Researcher: The target is the 16S rRNA (guanine(966)-N(2))-methyltransferase RsmD from Acidaminococcaceae: MRIITGRARGLQLTTPKNFDVRPTADRVKESVFSIIGSKIIGTQVLDLFAGTGNLGLESWSRGAEGITFIDESRESLRLVQANITKCKADKDCTVIKGNAVNIIERLYKQGKTFDFAFCDPPYNKGWIARIIHALNTYPVLNHGGYLVVERAIHEVVEEMPAAFELVRSEKYGETIVDFIYFNRENIISD

The starting binder is this nanobody: QVQLVESGGALVQPGGSLRLSCAASGRTSSIDEMRWYRQAPGKEREWVAYIFSNSGKTLYEDSVKGRFTISRDDARNTVYLQMNSLKPEDTAVYYCAAGRKENGWYDLYWGQGTQVTVSS

The two are predicted to dock like this:
């Protein structure tokens, strides 16, 4: 797994030795960031299930201004920190240990906002629905921002709240990447 | 493709008022919303207010609610920020931004900023 483009292009990311973690393939990552294009430049990025930091660090390398990484696993966050340091991205990155739903609420109450949120959770555990609900209740996404979801092909995303609009869906074998536009105008509180 | 020019930044005393203007030009017909942000010295840029083109809905950051009002003049493609009851902590460079949504993709355009200083 490597940084494909930008400030840290060609850097090999440190990955776990076991096969419990399913990293985004370089071809999938290249395709995702080709679709996002220059829109990543100057943005604030939230990596909700950071793993090795693969997506967040690619964003940084391509010109994102700041990255916030979230993961529950201490081992994952050690890898994230090691990879941040390897990329020399320390001053632009924040690492938070915790449950993604709880951290979204905390970030919202702190007044933090983001232009992109990456959501690459463990497959088939209902995380996508929970994250969309959390972002609707605690909208940390700026208007016109995107939630980018990586999911298993058979994991059905149910009807989304009015603030979320699926604008593009790409298939890569058994993996789907959804690009979901966030319309803050349509936020509806309980 | 959208150019934004802010004006109206000034030095004002605490408790004073100021009106900022932001004129949009270029491909303005599909502007979805306009915003004000601010950046104080040594701090991150933070949003202040939104105004949406279709609904006219406004949103405000908590610290400015009741003191600041965002409004627009559609005929002039201009957005205003009326700032009342100004405090020293409102000192910042104020930036206008405009968003366009076209073919499912969103672009955000920024002005160069206008300085507001609140001090006695």
């Amino acid at each position: 797994m490597r940084i494909i483009t930008g400030r840290a292009r060609g850097l090999q990311l440190t990955t776990p030795k076991n096969f419990d973690v399913r990293p985004t393939a370089d071809r999938v990552k290249e395709s995702v960031f080709s679709i996002i294009g220059s829109k990543i430049i100057g943005t604030q990025v939230l990596d909700l299930f950071a793993g090795t930091g693969n997506l967040g660090l690619e964003s940084w390398s391509r010109g994102a201004e700041g990255i916030t990484f979230i993961d529950e696993s201490r081992e994952s966050l050690r890898l994230v920190q090691a990879n941040i340091t390897k990329c020399k991205a320390d001053k632009d990155c924040t690492v938070i240990k915790g449950n993604a739903v709880n951290i979204i609420e905390r970030l919202y109450k702190q007044g933090k906002t983001f232009d992109f949120a990456f959501c690459d959770p463990p497959y088939n555990k209902g995380w996508i629905a929970r994250i969309i609900h959390a972002l609707n209740t605690y909208p940390v996404l700026n208007h016109g921002g995107y939630l980018v979801v990586e999911r298993a092909i058979h994991e059905v995303v149910e009807e989304m709240p009015a603030a979320f609009e699926l604008v593009r869906s790409e298939k890569y074998g058994e993996t789907i990447v959804d690009f979901i536009y966030f319309n803050r105008e349509n936020i509806i509180s309980d | 493709q959208v150019q934004l020019v802010e004006s109206g930044g000034a030095l004002v005393q605490p408790g004073g008022s100021l009106r900022l203007s932001c004129a949009a030009s270029g491909r303005t017909s599909s502007i979805d919303e306009m915003r004000w942000y601010r950046q104080a010295p040594g701090k991150e840029r933070e949003w202040v207010a939104y105004i949406f083109s279709n609904s006219g809905k406004t949103l405000y950051e908590d610290s400015v609610k009741g003191r600041f009002t965002i409004s627009r003049d559609d005929a002039r493609n201009t957005v205003y920020l009326q700032m009342n009851s100004l405090k020293p902590e409102d000192t910042a460079v104020y930036y206008c931004a405009a968003g366009r949504k076209e073919n499912g993709w969103y672009d955000l355009y920024w002005g160069q900023g206008t300085q507001v200083t609140v001090s006695s």

Modeller: All structures and binding effects here are computed, and only experiments could confirm them.

Researcher: In the binder's CDR1, numbering sequentially along each chain, E33 rests against target H143. What does E33S do?

Modeller: It ranks better and becomes the reference. Serine only grazes H143, so the gain may come from removing a long side chain that fits awkwardly there.

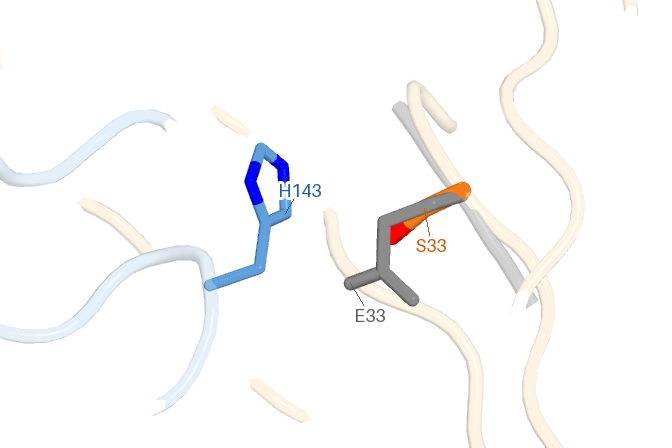
E33S beside target H143, with the old side chain gray, the new one orange and the target blue. Dashes in these pictures mark polar contacts in a single prediction; the text counts only contacts that most of the models share.

Researcher: Binder S33 grazes target H143, and binder R35 lies against that histidine and hydrogen-bonds to its backbone. What about S33T/R35N?

Modeller: The pair is predicted to improve binding and is carried forward. T33 still grazes H143, while N35 has no steady partner. Binder W105 gains contact with target F116, but the contacts don't clearly explain the improvement.

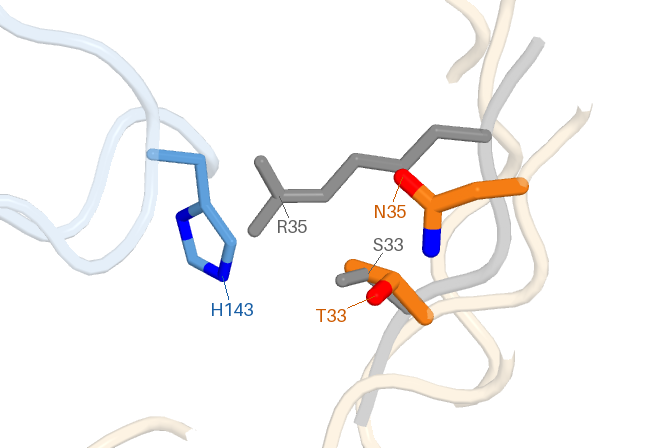
S33T/R35N near target H143.

Researcher: Next is N35R/Y50L/G104V. Binder N35 is unengaged, Y50 in CDR2 leans on target H143, and the backbone of G104 in CDR3 hydrogen-bonds to target Y146.

Modeller: This design ranks better and is the new reference. R35 regains its hydrogen bond, L50 only brushes H143, and V104 keeps the backbone bond while reaching target V167. That hydrophobic contact, beyond the reach of glycine, plausibly helps, though no replacement can be credited alone.

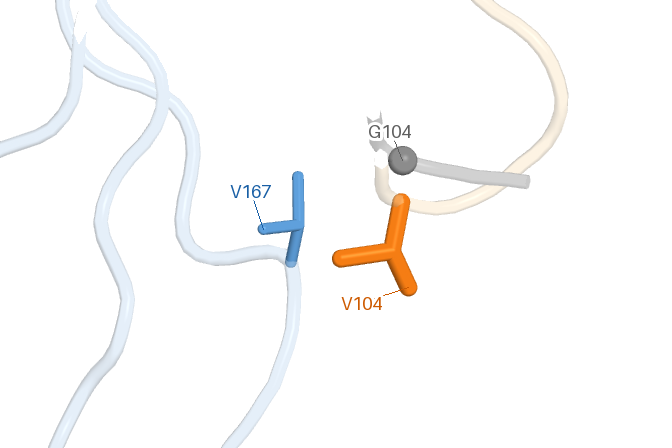
G104V beside target V167.

Researcher: Y106 in CDR3 sits against target H143, G144 and Y181, and its backbone bonds to target Y146. How does Y106L fare?

Modeller: Far worse, so tyrosine stays. The binder can no longer be placed with confidence. Leucine is hydrophobic but lacks the broad, flat ring that probably suits this patch.

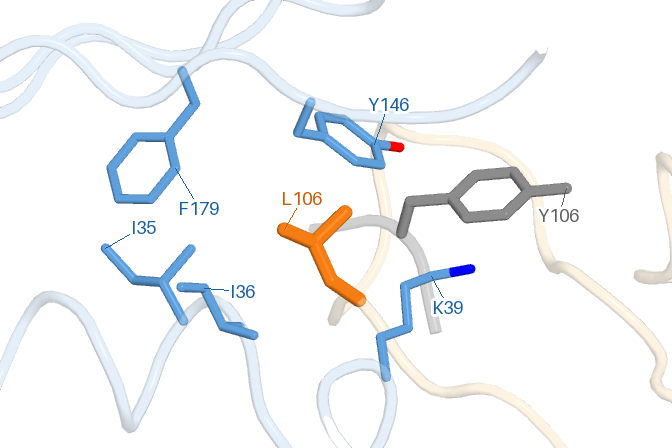
Y106L with the binders overlaid, near target I35, I36, K39, Y146 and F179.

Researcher: In CDR3, K101 forms a salt bridge with target E165 and touches target Y181, while binder V104 meets target Y146 and V167. What happens with K101F/V104G?

Modeller: It is predicted to impair binding severely. The binder shifts, putting F101 against target L77, V95 and K97, with a backbone bond from G104 to K97. Binder W105 leaves target I36 and F116. Losing both the charge pair and the valine may unseat the loop.

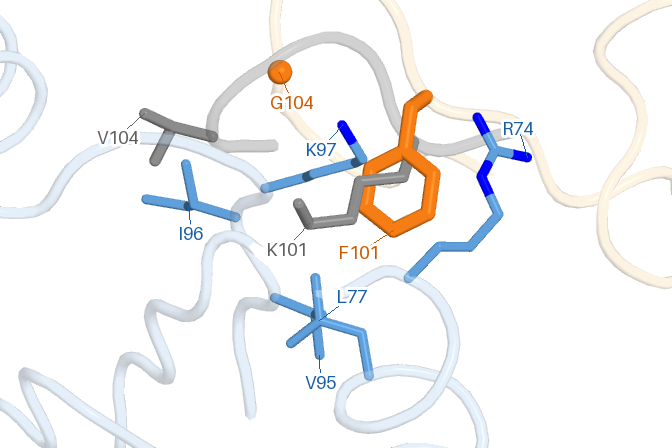
K101F/V104G in overlay, with target R74, L77, V95, I96 and K97.

Researcher: And Y106I, replacing the ring that lies on target H143, G144 and Y181?

Modeller: That ranks far worse, with no reliable pose. Like leucine, branched isoleucine seems a poor substitute for an aromatic surface.

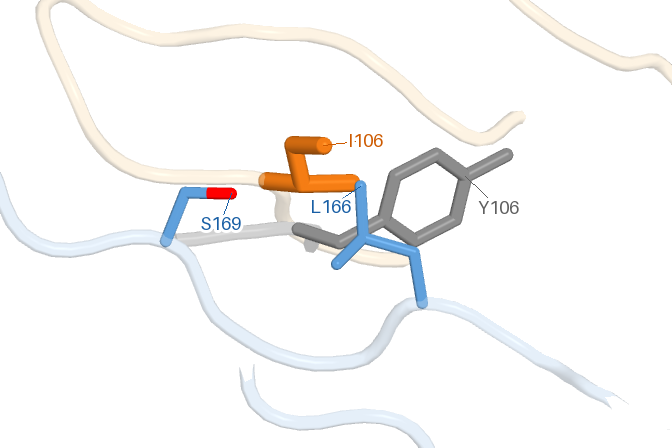
Y106I in overlay, with target L166 and S169.

Researcher: F52 in CDR2 contacts target H143, R184 and E185, and binder Y106 shares that histidine. What does F52Y/Y106G give?

Modeller: A design that ranks far worse and has no dependable placement. Removing the side chain at 106 could suffice, given the single replacements there, so F52Y cannot be judged separately.

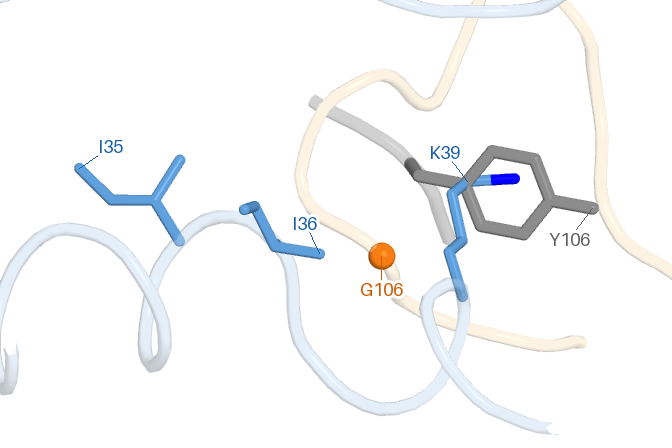
Y106G in overlay, with target I35, I36 and K39.

Researcher: S55R/L59D changes two CDR2 residues: S55 hydrogen-bonds to target E185 through both side chain and backbone, and L59 rests on target R184.

Modeller: Binding is predicted to be greatly impaired, and the reference stands. The new charges look complementary to the target's, yet no trustworthy pose emerges. Arginine may be too long for serine's close hydrogen bonding, or aspartate may sacrifice useful nonpolar contact.

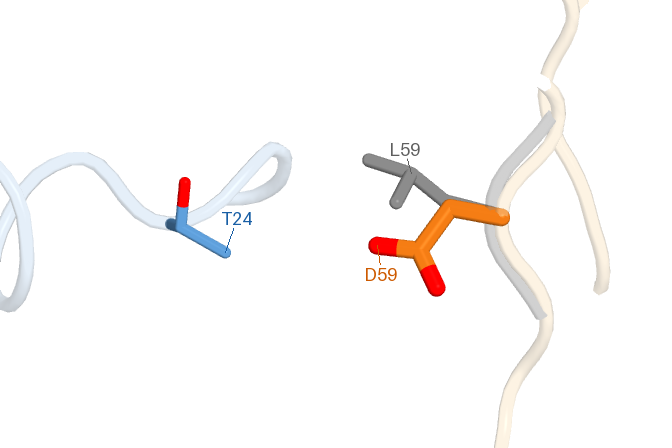
L59D in overlay, with target T24.

Researcher: Binder T33 makes only glancing contact with target H143. What about T33D?

Modeller: It ranks better and becomes the reference. D33 hydrogen-bonds to H143, and binder L50 now settles against that histidine too. Since glutamate ranks below serine here, charge alone is an unlikely explanation. The shorter aspartate probably holds its carboxylate at a more suitable distance.

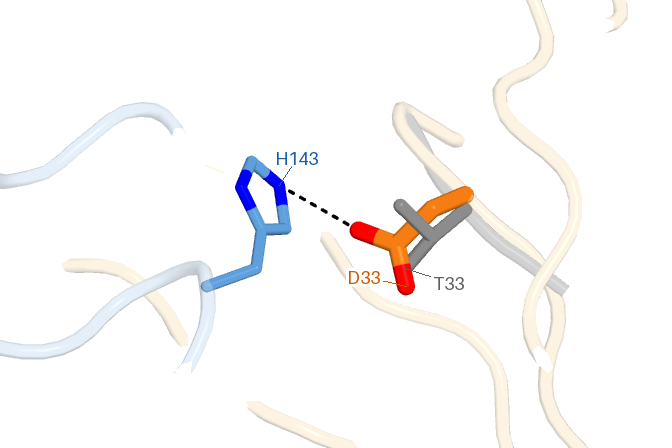
T33D beside target H143.

Researcher: Consider S55V/K101V/W105D. Binder S55 bonds to target E185, K101 pairs with target E165, and W105 in CDR3 covers target I35, I36, K39 and Y146.

Modeller: It ranks far worse, and its position is uncertain. The valines cannot make the polar side-chain contacts, and aspartate would put a charge on a largely hydrophobic surface. Any of these could contribute.

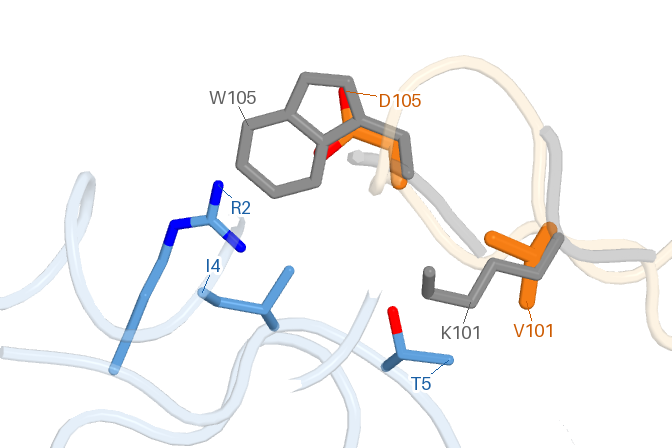
K101V/W105D in overlay, with target R2, I4 and T5.

Researcher: K57 in CDR2 hydrogen-bonds to the backbone of target E185 and I187. What of K57G/K101H/Y106R, which also replaces the lysine at target E165 and the ring on target H143?

Modeller: The combination is predicted to impair binding sharply, with no credible pose. Glycine cannot reach that backbone, histidine is shorter than lysine and mostly neutral, and arginine lacks the ring. Their shares of the loss are unknown.

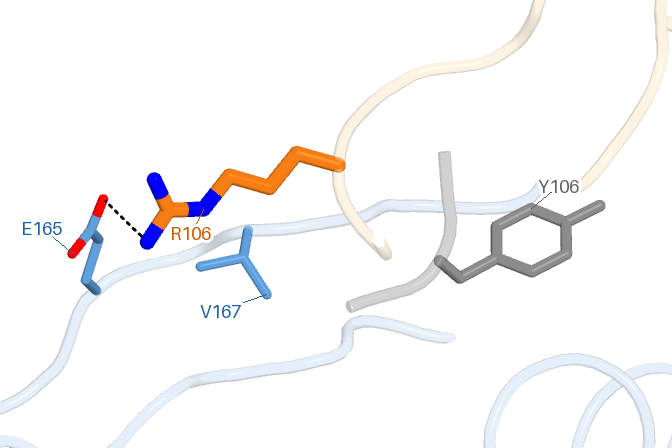
Y106R in overlay, with target E165 and V167.

Researcher: Binder V104 touches target V167 and bonds through its backbone to target Y146. How does V104I compare?

Modeller: It ranks about the same, so the reference keeps valine. Isoleucine preserves both contacts and reaches target R168, while binder K57 loses its bond to target E185. There seems to be room for a larger hydrophobic group, without net benefit.

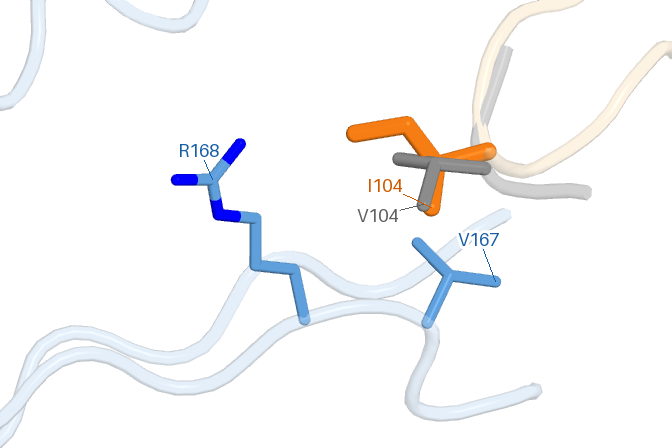
V104I beside target V167 and R168.

Researcher: In CDR2, N54 skims target E185 and S55 hydrogen-bonds to it, while binder V104 lies on target V167. What about N54R/S55N/V104G?

Modeller: It ranks far worse, even though R54 forms a salt bridge with E185. N55 keeps a hydrogen bond there but loses the backbone one, and G104 holds target Y146 but gives up V167. Binder F52 also leaves target R184, and W105 leaves target I36. The new charge pair apparently cannot offset the looser fit.

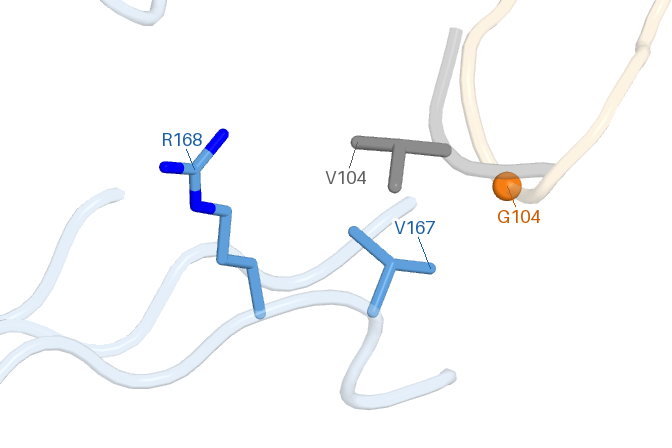
V104G beside target V167 and R168.

Researcher: Take N54D/L59F/Y106F. Binder N54 lightly touches target E185, L59 now just brushes target R184 and D190, and Y106 lies on target H143, G144 and Y181.

Modeller: This is predicted to impair binding heavily, leaving the pose unresolved. D54 might repel E185, F59 might be too bulky, or the tyrosine hydroxyl might matter. The design doesn't show whether phenylalanine alone would serve at 106.

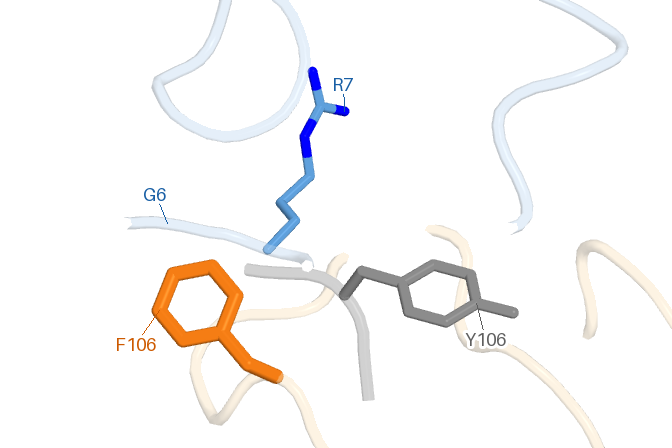
Y106F in overlay, with target G6 and R7.

Researcher: Binder D33 bonds to target H143, while V104 and W105 cover a target surface including V167, I35 and I36. What does D33Q/V104D/W105D do?

Modeller: It ranks far worse and cannot be placed reliably. Burying adjacent carboxylates on nonpolar residues is probably costly, and glutamine brings back a longer side chain at 33.

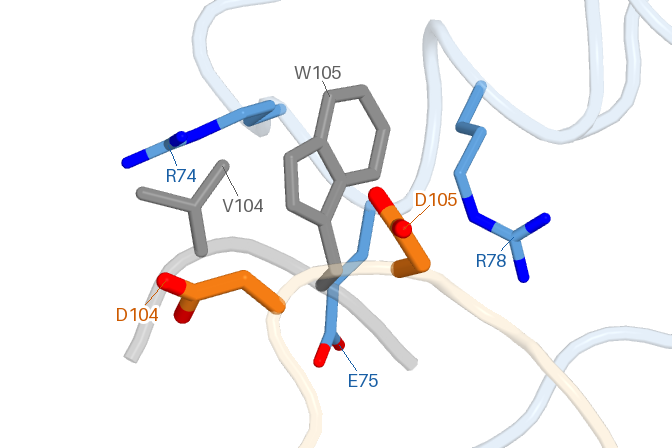
V104D/W105D in overlay, with target R74, E75 and R78.

Researcher: And S55T/Y106P? The serine hydrogen-bonds to target E185, and the tyrosine supplies both its ring contacts and a backbone bond to target Y146.

Modeller: The pair ranks far worse, without a convincing pose. Proline removes the aromatic ring and the backbone NH and restricts the loop's shape, which could mask any effect of threonine.

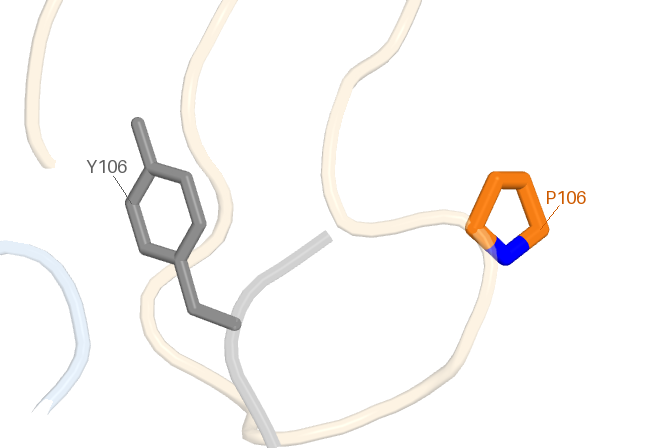
Y106P, with the old binder laid onto the new pose.

Researcher: In CDR1, D32 hydrogen-bonds to target H143 but sits near the like charge of target E185. Binder R35 bonds to the H143 backbone. How does D32Q/R35L rank?

Modeller: Far worse, with no well-defined placement. Any relief of repulsion seems outweighed by disturbing the bonds around H143. An earlier design improves without R35, so suspicion falls on losing D32 or introducing leucine, though neither is isolated.

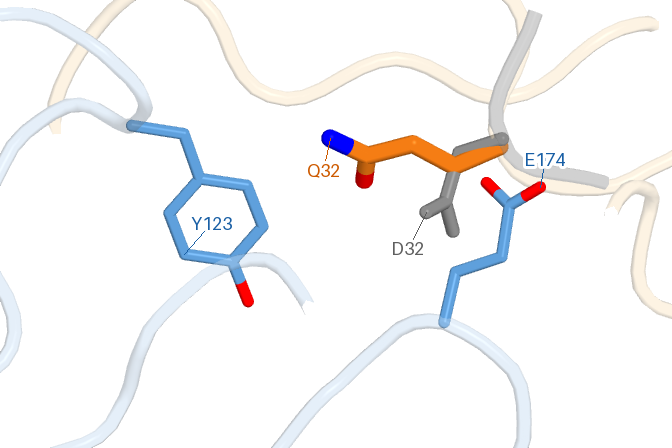
D32Q in overlay, with target Y123 and E174.

Researcher: Binder K101 pairs with target E165 and lies along target Y181. What about K101M?

Modeller: It ranks worse, so lysine stays. Methionine retains the Y181 contact but cannot form the salt bridge, suggesting that the positive charge itself contributes.

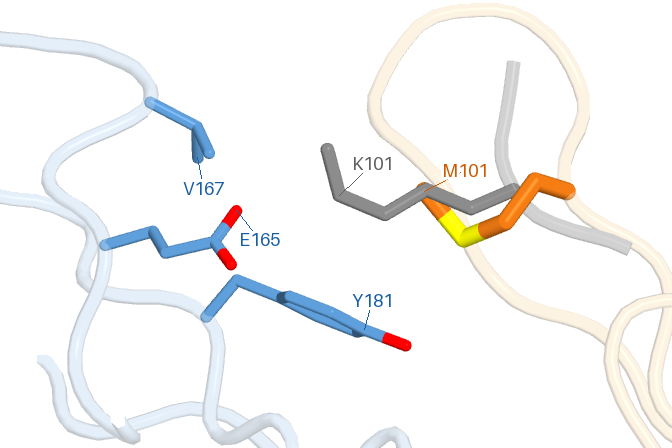
K101M beside target E165, V167 and Y181.

Researcher: Which design ranks best overall?

Modeller: The one carrying E33D/Y50L/G104V relative to the start. It ranks far better than the starting nanobody, and its interface is predicted with confidence: QVQLVESGGALVQPGGSLRLSCAASGRTSSIDDMRWYRQAPGKEREWVALIFSNSGKTLYEDSVKGRFTISRDDARNTVYLQMNSLKPEDTAVYYCAAGRKENVWYDLYWGQGTQVTVSS

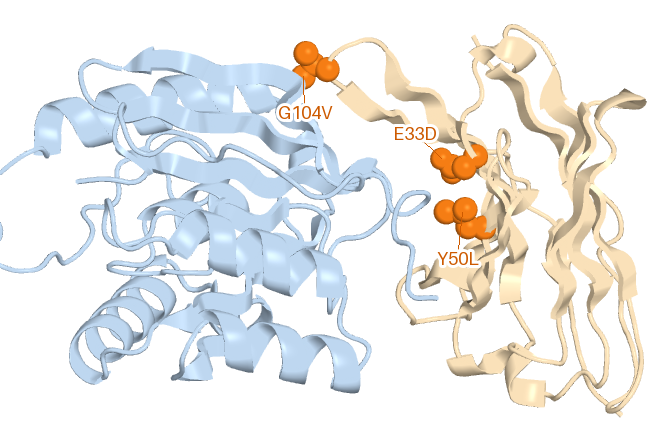
The final complex, with the target pale blue, the binder pale orange and side chains that differ from the start as orange spheres.

Researcher: What does this target want from a binder?

Modeller: In CDR3, the predictions favor tyrosine at 106 against target H143, G144 and Y181, and lysine at 101 for target E165, both supported by single replacements. They also favor valine or isoleucine at 104 beside target V167 and tryptophan at 105 over target I35 and I36, though the evidence for needing those comes from combined replacements. Backbone bonds to target Y146 and a salt bridge from binder D107 to target K39 complete the loop's modelled contacts.

Around target H143, they favor a short polar residue at binder position 33, preferably aspartate, alongside hydrogen bonds from D32 and R35. In CDR2, the best design has L50 against that histidine and keeps F52, S55 and K57 along the target loop around E185.

The predictions argue against aliphatic residues at binder position 106, removing the charge at 101 and, less directly, acids at 104 and 105 or new charge pairs that come at the expense of close packing.